Target, a DUF488 domain-containing protein: MKLFTIGFSGKSAEEFFNLLTRNNIQKVIDIRLNNKSQLAGFTNIKHFPYFLKLHGIKYEHNKLFFPTEELLKNYKNKKITWEEYENIFLNLLKERKIEDKININDFENAVLLCSEKTADKCHRRLSAEYLKKFFNIEIIHL

Starting design, a 77-residue minibinder: SAYEEVLALLQQNAEPNLETMKPIVDLIVKKVKEGMGLTKEEGLELLKDANNHYMDKPSEDGTEIYQYIQEKIKELQ

Predicted structure:
Amino acid sequence: MKLFTIGFSGKSAEEFFNLLTRNNIQKVIDIRLNNKSQLAGFTNIKHFPYFLKLHGIKYEHNKLFFPTEELLKNYKNKKITWEEYENIFLNLLKERKIEDKININDFENAVLLCSEKTADKCHRRLSAEYLKKFFNIEIIHL
Amino acid sequence: SAYEEVLALLQQNAEPNLETMKPIVDLIVKKVKEGMGLTKEEGLELLKDANNHYMDKPSEDGTEIYQYIQEKIKELQ
Repeated sequence: MKLFTIGFSGKSAEEFFNLLTRNNIQKVIDIRLNNKSQLAGFTNIKHFPYFLKLHGIKYEHNKLFFPTEELLKNYKNKKITWEEYENIFLNLLKERKIEDKININDFENAVLLCSEKTADKCHRRLSAEYLKKFFNIEIIHL
Repeated sequence: SAYEEVLALLQQNAEPNLETMKPIVDLIVKKVKEGMGLTKEEGLELLKDANNHYMDKPSEDGTEIYQYIQEKIKELQ
């Protein structure tokens, strides 16, 4: 199955929603710790589910994939490297046993959402790669 | 209002760019300290909200903005 990821930074609303509709996305799985910032623009929880609904797309905020506040702060304060962040985050998913708590069929035609422009330093990539260890997944970064 | 003016500036410059964001953060601090229409509580609310936005942005500019906002939050507290 295909598992999509997307970030909203650097994209207009038009670009973002066209990527979703062009790829037949049926659900956005928001894996951001913080979806309420007034700086989140069209992805602010106050507006985003409605904009998705206009395109026939469902919204879910899934805490199983959240980084912890401590992990984010430690990285931002340069207490840990990106490599250390990766290892801690992947171990967090393992400790949560997310592979046992999800139905992988719910991820069909879904996209993992975070903020970053690219996937290379983003937990959306780490989450997709973790799931690929347990399920037959082709990862597509939009 | 001063709150709405500053909020609009933050929203228009939400992409991680230190050169544009740093003067806006400085403006918030100035308006609080000089009594220019922002209370301490309002200024901290705006700074903490912006800081939560940049917490998820690992780019170099996003990290520098996060750290700068943290410094200014401590200054106002």

All structures and binding outcomes described here were computed, not measured.

The starting binder spanned several target loops and an adjacent helical stretch. Its helix 1, with D49 and H53 from helix 3, gathered around target S37, Q38 and L39. Binder M55 lay against target E69, L72 and K73, the loop after helix 3 reached target S9, Y75, E116 and K121, and helix 4 met target K76. Each variant was built on, and compared with, the best design up to that point, called the parent.

In this binder, P58→F was predicted to boost binding greatly. The loop proline had rested on target Y75, E116 and K121. Phenylalanine kept Y75 and K121, reached target L72, K76, W82 and Y85, and hydrogen-bonded to E116 through its backbone. Binder D56 and G62 also gained hydrogen bonds to target S115 and K76, respectively. The larger side chain probably filled this aromatic pocket better, and replacing proline freed a backbone NH. This variant became the parent.

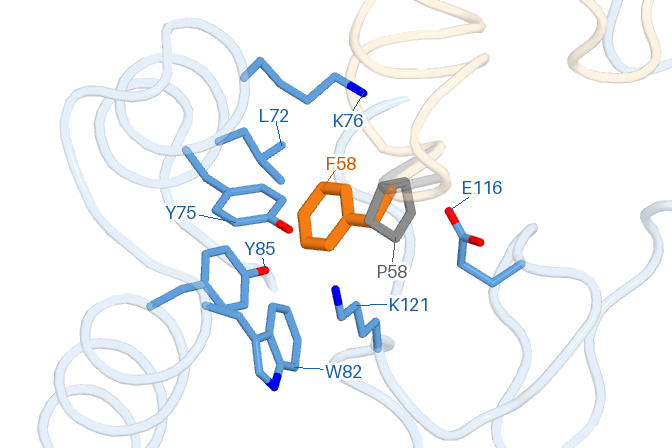
P58→F among target L72, Y75, W82 and Y85, with the old side chain gray, the new one orange and target residues blue. Dashes in these pictures mark polar contacts in a single prediction; some don't hold up in repeat predictions, and the text doesn't count them.

Grafting E15→L onto the parent loosened its predicted grip on the target. Leucine, in the loop after helix 1, still touched target S9 but could not replace the glutamate's hydrogen bond to the backbone of target G10. Binder K57 also lost its hydrogen bond to S9, suggesting that this edge of the site needs polar partners. E15 was kept.

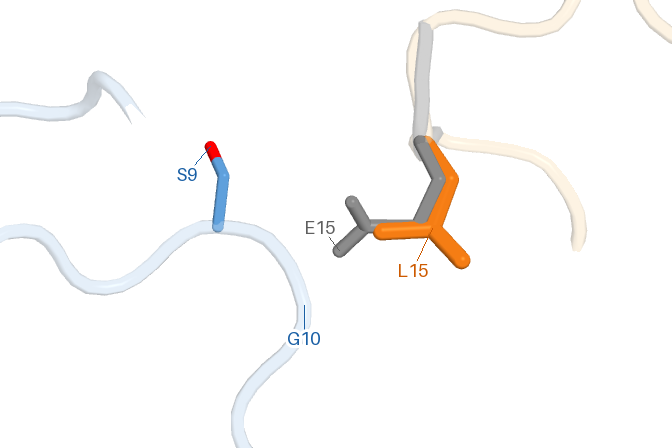
E15→L beside target S9 and G10.

The bottom line on L10→F/F58→M was much poorer predicted binding. In helix 1, phenylalanine contacted target L39 as leucine had. In the loop, methionine retained target Y75, Y85 and the backbone bond to E116, but lost L72, K76, W82 and K121. Binder D49 also lost its backbone hydrogen bond to target S37. Either crowding at position 10 or a less well filled pocket could have been responsible, and neither substitution was carried forward.

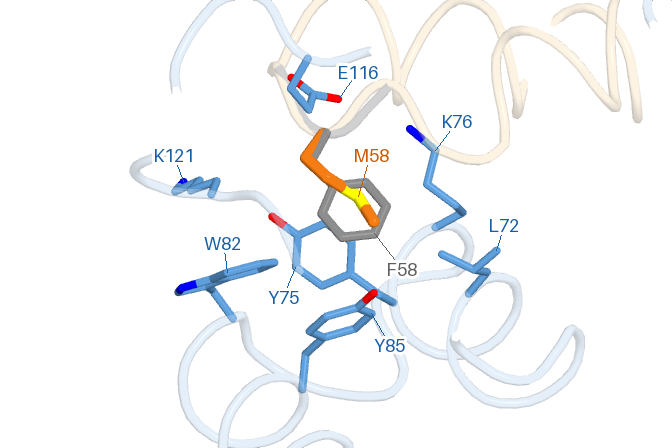
F58→M among target L72, Y75, W82 and Y85.

The binding outlook for M55→I/D56→E was likely positive. At the end of helix 3, isoleucine preserved the methionine's contact with target L72. Aspartate had only hydrogen-bonded to target S115, whereas glutamate lay along target R32, L33 and L72, bonded to the backbones of L33 and N34, and held S115 through its own backbone. Its extra methylene plausibly brought the carboxylate within reach of that loop, although the two substitutions were not tested separately. Both entered the parent.

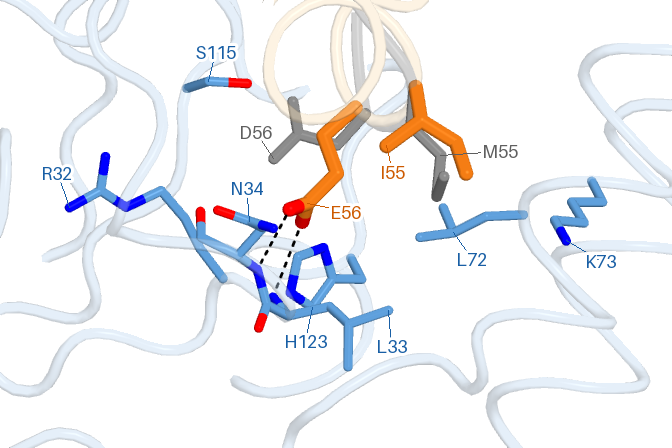
M55→I/D56→E near target R32, L33, N34, L72 and S115.

In this binder, E56→V sharply reduced modelled binding. Valine kept only the contact with target L72, giving up R32 and the hydrogen bonds to L33, N34 and S115. Along the same helix, binder A50 and Y54 came away from target L39, and H53 from target F8. A short nonpolar side chain apparently could not anchor the end of helix 3, and the parent kept E56.

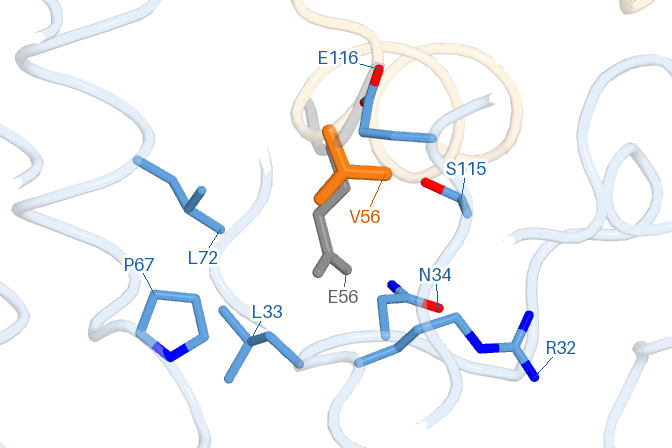
E56→V near target R32, L33, N34 and L72.

Grafting L10→M/N52→D/H53→Y onto the parent improved its computed grip. Methionine took over the leucine's contact with target L39. In helix 3, D52 stayed against target N34 and added a hydrogen bond to it through the binder backbone. Tyrosine covered target F8 and L39, as histidine had, and extended to S37 and A40. The larger ring may have suited this partly hydrophobic patch, but the gain could not be assigned to a single substitution. All three were carried forward.

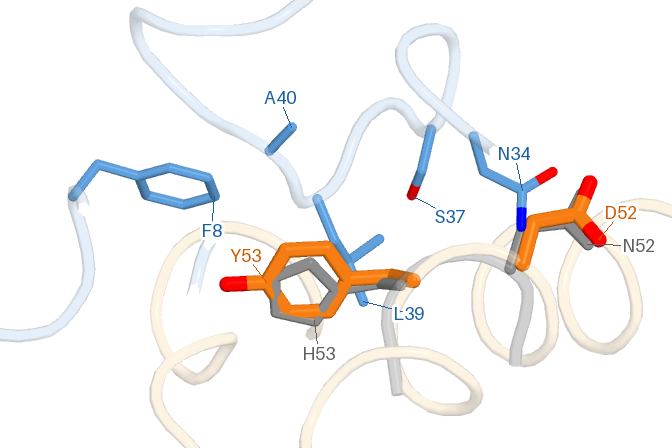
N52→D/H53→Y against target F8, N34, S37, L39 and A40.

For F58→M alone, the bottom line was predicted binding essentially unaffected. Methionine lost target L72 and K76 but kept Y75, W82, Y85 and the backbone bond to E116, while binder K57 gained a salt bridge to E116. A flexible hydrophobic side chain thus seemed sufficient here. That cast suspicion on L10→F in the earlier pair, although the parent had changed since then. F58 stayed.

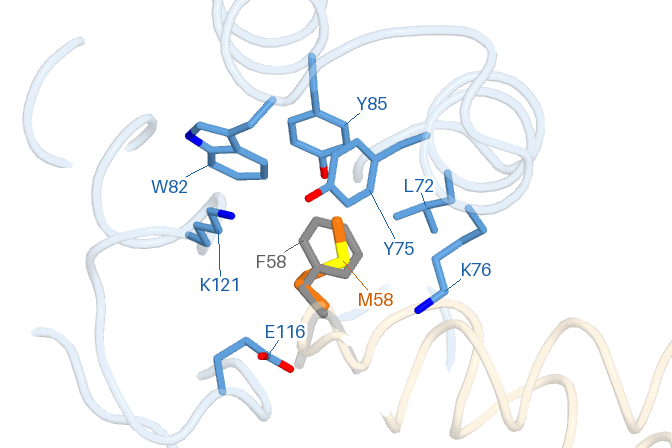
F58→M with target Y75, W82, Y85 and E116.

The predicted binding outlook for L7→F/E56→R was strongly negative. In the parent, L7 of helix 1 rested on target Q38, and E56 bonded to the backbone of target L33 and N34. The variant could not be placed reliably on the target, so there were no new contacts to interpret. A long, positive arginine beside target R32 is a plausible liability, but the bulkier residue at position 7 may also have contributed. Both were dropped.

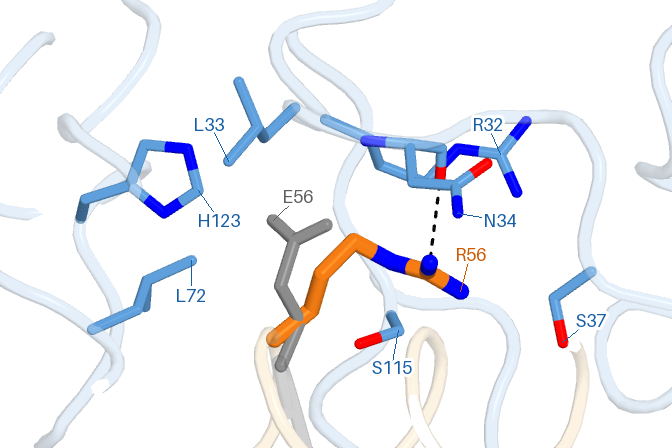
E56→R with target R32, L33, N34 and S115.

In this binder, Y53→F/F58→L did not appreciably alter expected binding. F53 touched the same target residues as tyrosine (F8, S37, L39 and A40), suggesting that the ring mattered more than the hydroxyl. L58 made a smaller footprint than phenylalanine but retained target Y75, W82 and the backbone bond to E116, which may be the essentials of that pocket. The parent was unchanged.

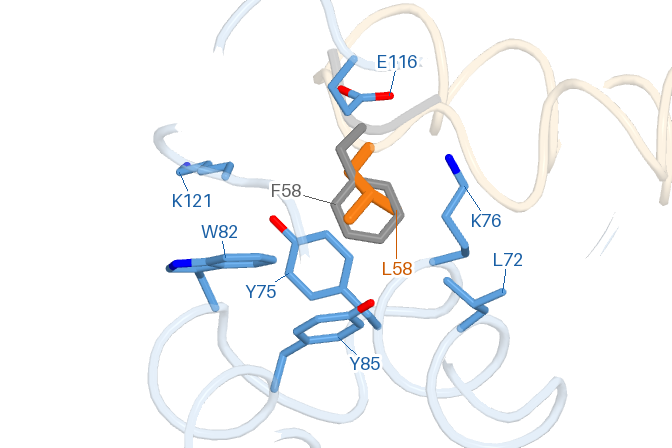
F58→L among target Y75, W82, Y85 and E116.

Grafting Y3→E onto the parent greatly loosened its modelled grip. The tyrosine, early in helix 1, had only grazed target Q38, and glutamate found no lasting partner. Elsewhere, binder A14, K57 and F58 lost contact with target L39, S115 and K76, respectively. The contacts at position 3 do not explain so large a loss, which might instead reflect a change in the binder's own helix packing or charge. Y3 was retained.

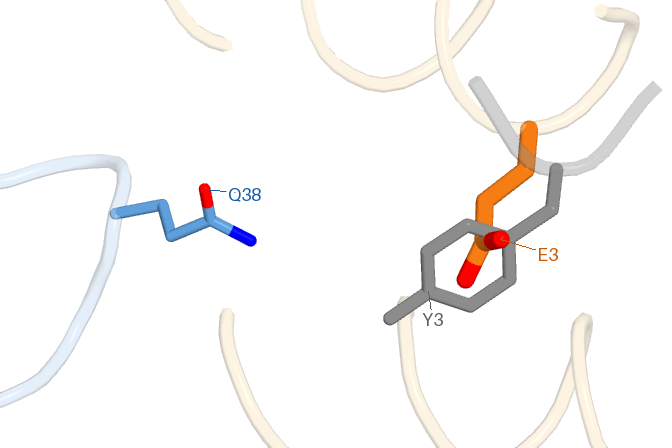
Y3→E near target Q38.

The bottom line on Q11→L/Y54→W/Q67→I was poorer predicted binding. Q11 in helix 1 and Q67 in helix 4 had hydrogen-bonded to the backbones of target Q38 and K76, respectively. Leucine instead leaned on target L39, and isoleucine only brushed K76 and K78. In helix 3, W54 kept the backbone bond to target K76 but lost L39. A new salt bridge from binder E64 to target K78 evidently did not compensate. Losing the glutamine bonds is a reasonable explanation, though the tryptophan could share the blame, and the variant was set aside.

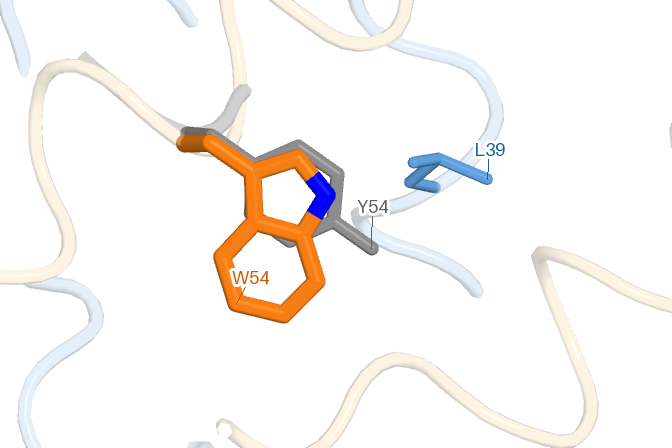
Y54→W beside target L39.

The binding outlook for E56→D/K57→L/F58→P was likely negative. The shorter aspartate no longer bonded to the backbone of target L33 and N34, and leucine lost the lysine's hydrogen bond to target S9. Proline still touched target Y75 and W82 but gave up L72, Y85 and the backbone bond to E116. The result fit the earlier gains on moving away from D56 and P58, without showing which substitution cost most. None was kept.

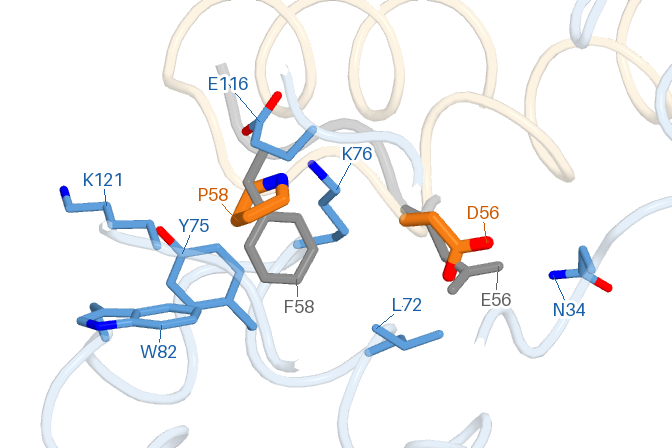
E56→D/F58→P with target N34, L72, Y75, W82 and E116.

In this binder, F58→Y left computed binding about the same. Tyrosine occupied the same pocket, added contacts with target K121 and C122, and hydrogen-bonded to target Y85 and H123. Meanwhile, binder E56 and K57 lost their hold on target S115. Those losses, or the cost of taking a hydroxyl out of water, may have offset the new bonds. The parent kept phenylalanine.

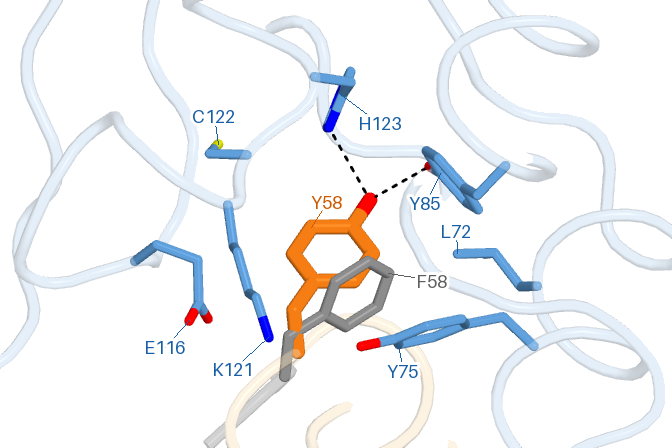
F58→Y among target Y75, Y85, C122 and H123.

Grafting F58→M/G62→S onto the parent left its predicted grip largely unchanged. Methionine again sat against target Y75, W82 and Y85. In helix 4, serine hydrogen-bonded to target K76, which glycine had scarcely reached. Binder K57 and E60 gained salt bridges to target E116 and K78, but M10 lost target L39 and E15 lost its bond to target G10. Since F58→M alone had also been neutral, the serine appeared to add little, and the pair was not adopted.

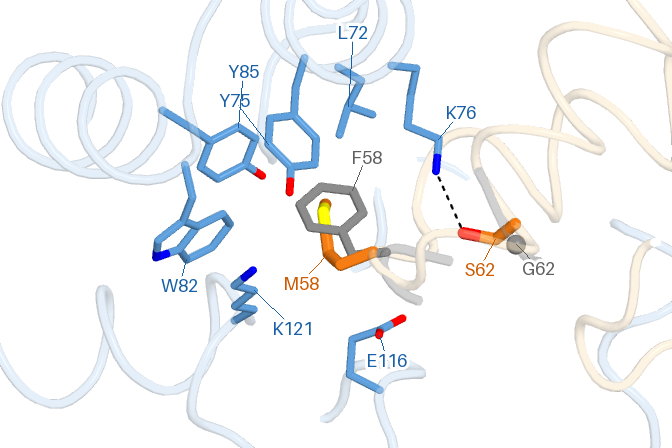
F58→M/G62→S near target Y75, K76, W82 and Y85.

For Y53→R/E56→S, the bottom line was far poorer modelled binding. Arginine only skimmed target L39, where tyrosine had covered F8, S37, L39 and A40, and serine made no persistent contact. Binder D52 also lost its backbone bond to target N34. Helix 3 seemed to have lost a hydrophobic and a polar anchor at once, though their shares could not be separated. The parent stood.

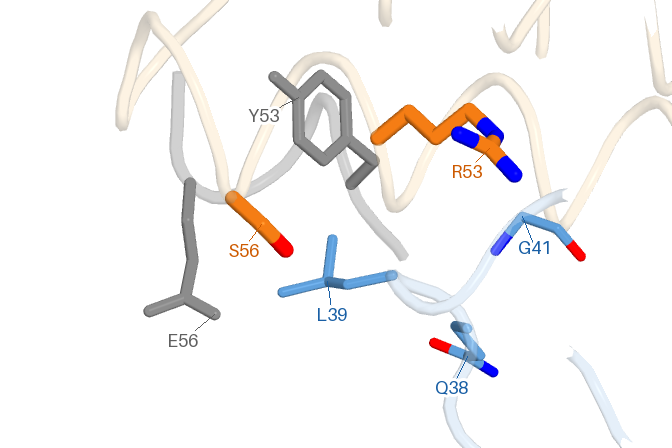
Y53→R/E56→S near target Q38, L39 and G41, with the old binder laid onto the new pose.

The binding outlook for E56→H was likely negative. Histidine reproduced the glutamate's hydrogen bonds to target L33, N34 and S115 and stayed against R32, but lost L72. Binder D52 lost its bond to target N34, and Y53 its contact with target S37. Reaching the loop was apparently not enough, and glutamate's slimmer shape or its negative charge near R32 may also have mattered. E56 remained.

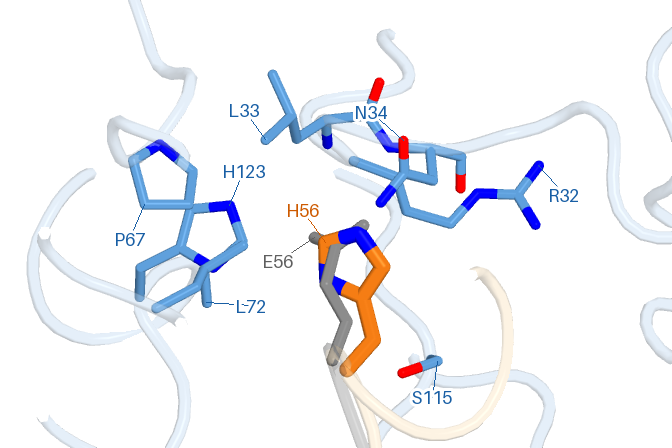
E56→H with target R32, L33, N34, L72 and S115.

The best design overall carried L10→M/N52→D/H53→Y/M55→I/D56→E/P58→F. It was predicted to bind far better than the starting design, with a confidently modelled interface.

Final sequence: SAYEEVLALMQQNAEPNLETMKPIVDLIVKKVKEGMGLTKEEGLELLKDANDYYIEKFSEDGTEIYQYIQEKIKELQ

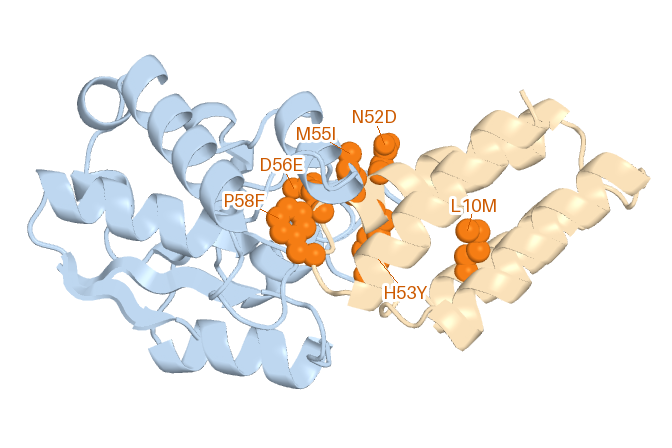
The final complex, with the target pale blue, the binder pale orange and side chains that differ from the start as orange spheres.

Against this target, the predictions favor a binder anchored by helix 3 and the following loop. Position 58 needs a sizeable hydrophobic or aromatic side chain against target Y75 and W82, with a backbone free to bond to E116. Phenylalanine, methionine, tyrosine and, alongside Y53→F, leucine fared similarly, while proline fared worse. Position 56 is stricter, favoring glutamate that reaches the backbone of target L33 and N34. Valine and histidine were worse there, as were combinations containing aspartate, serine or arginine. At position 53, the favored designs place tyrosine or phenylalanine over target F8 and L39.

Around these anchors, the predictions favor keeping binder E15, and probably Q11 and Q67, as hydrogen-bonding partners for the target backbone, with leucine or methionine at position 10 and Y3 left in place despite its slight contact. They argue against trading those polar side chains for hydrophobic ones, and against assuming that extra hydrogen bonds or salt bridges will strengthen binding.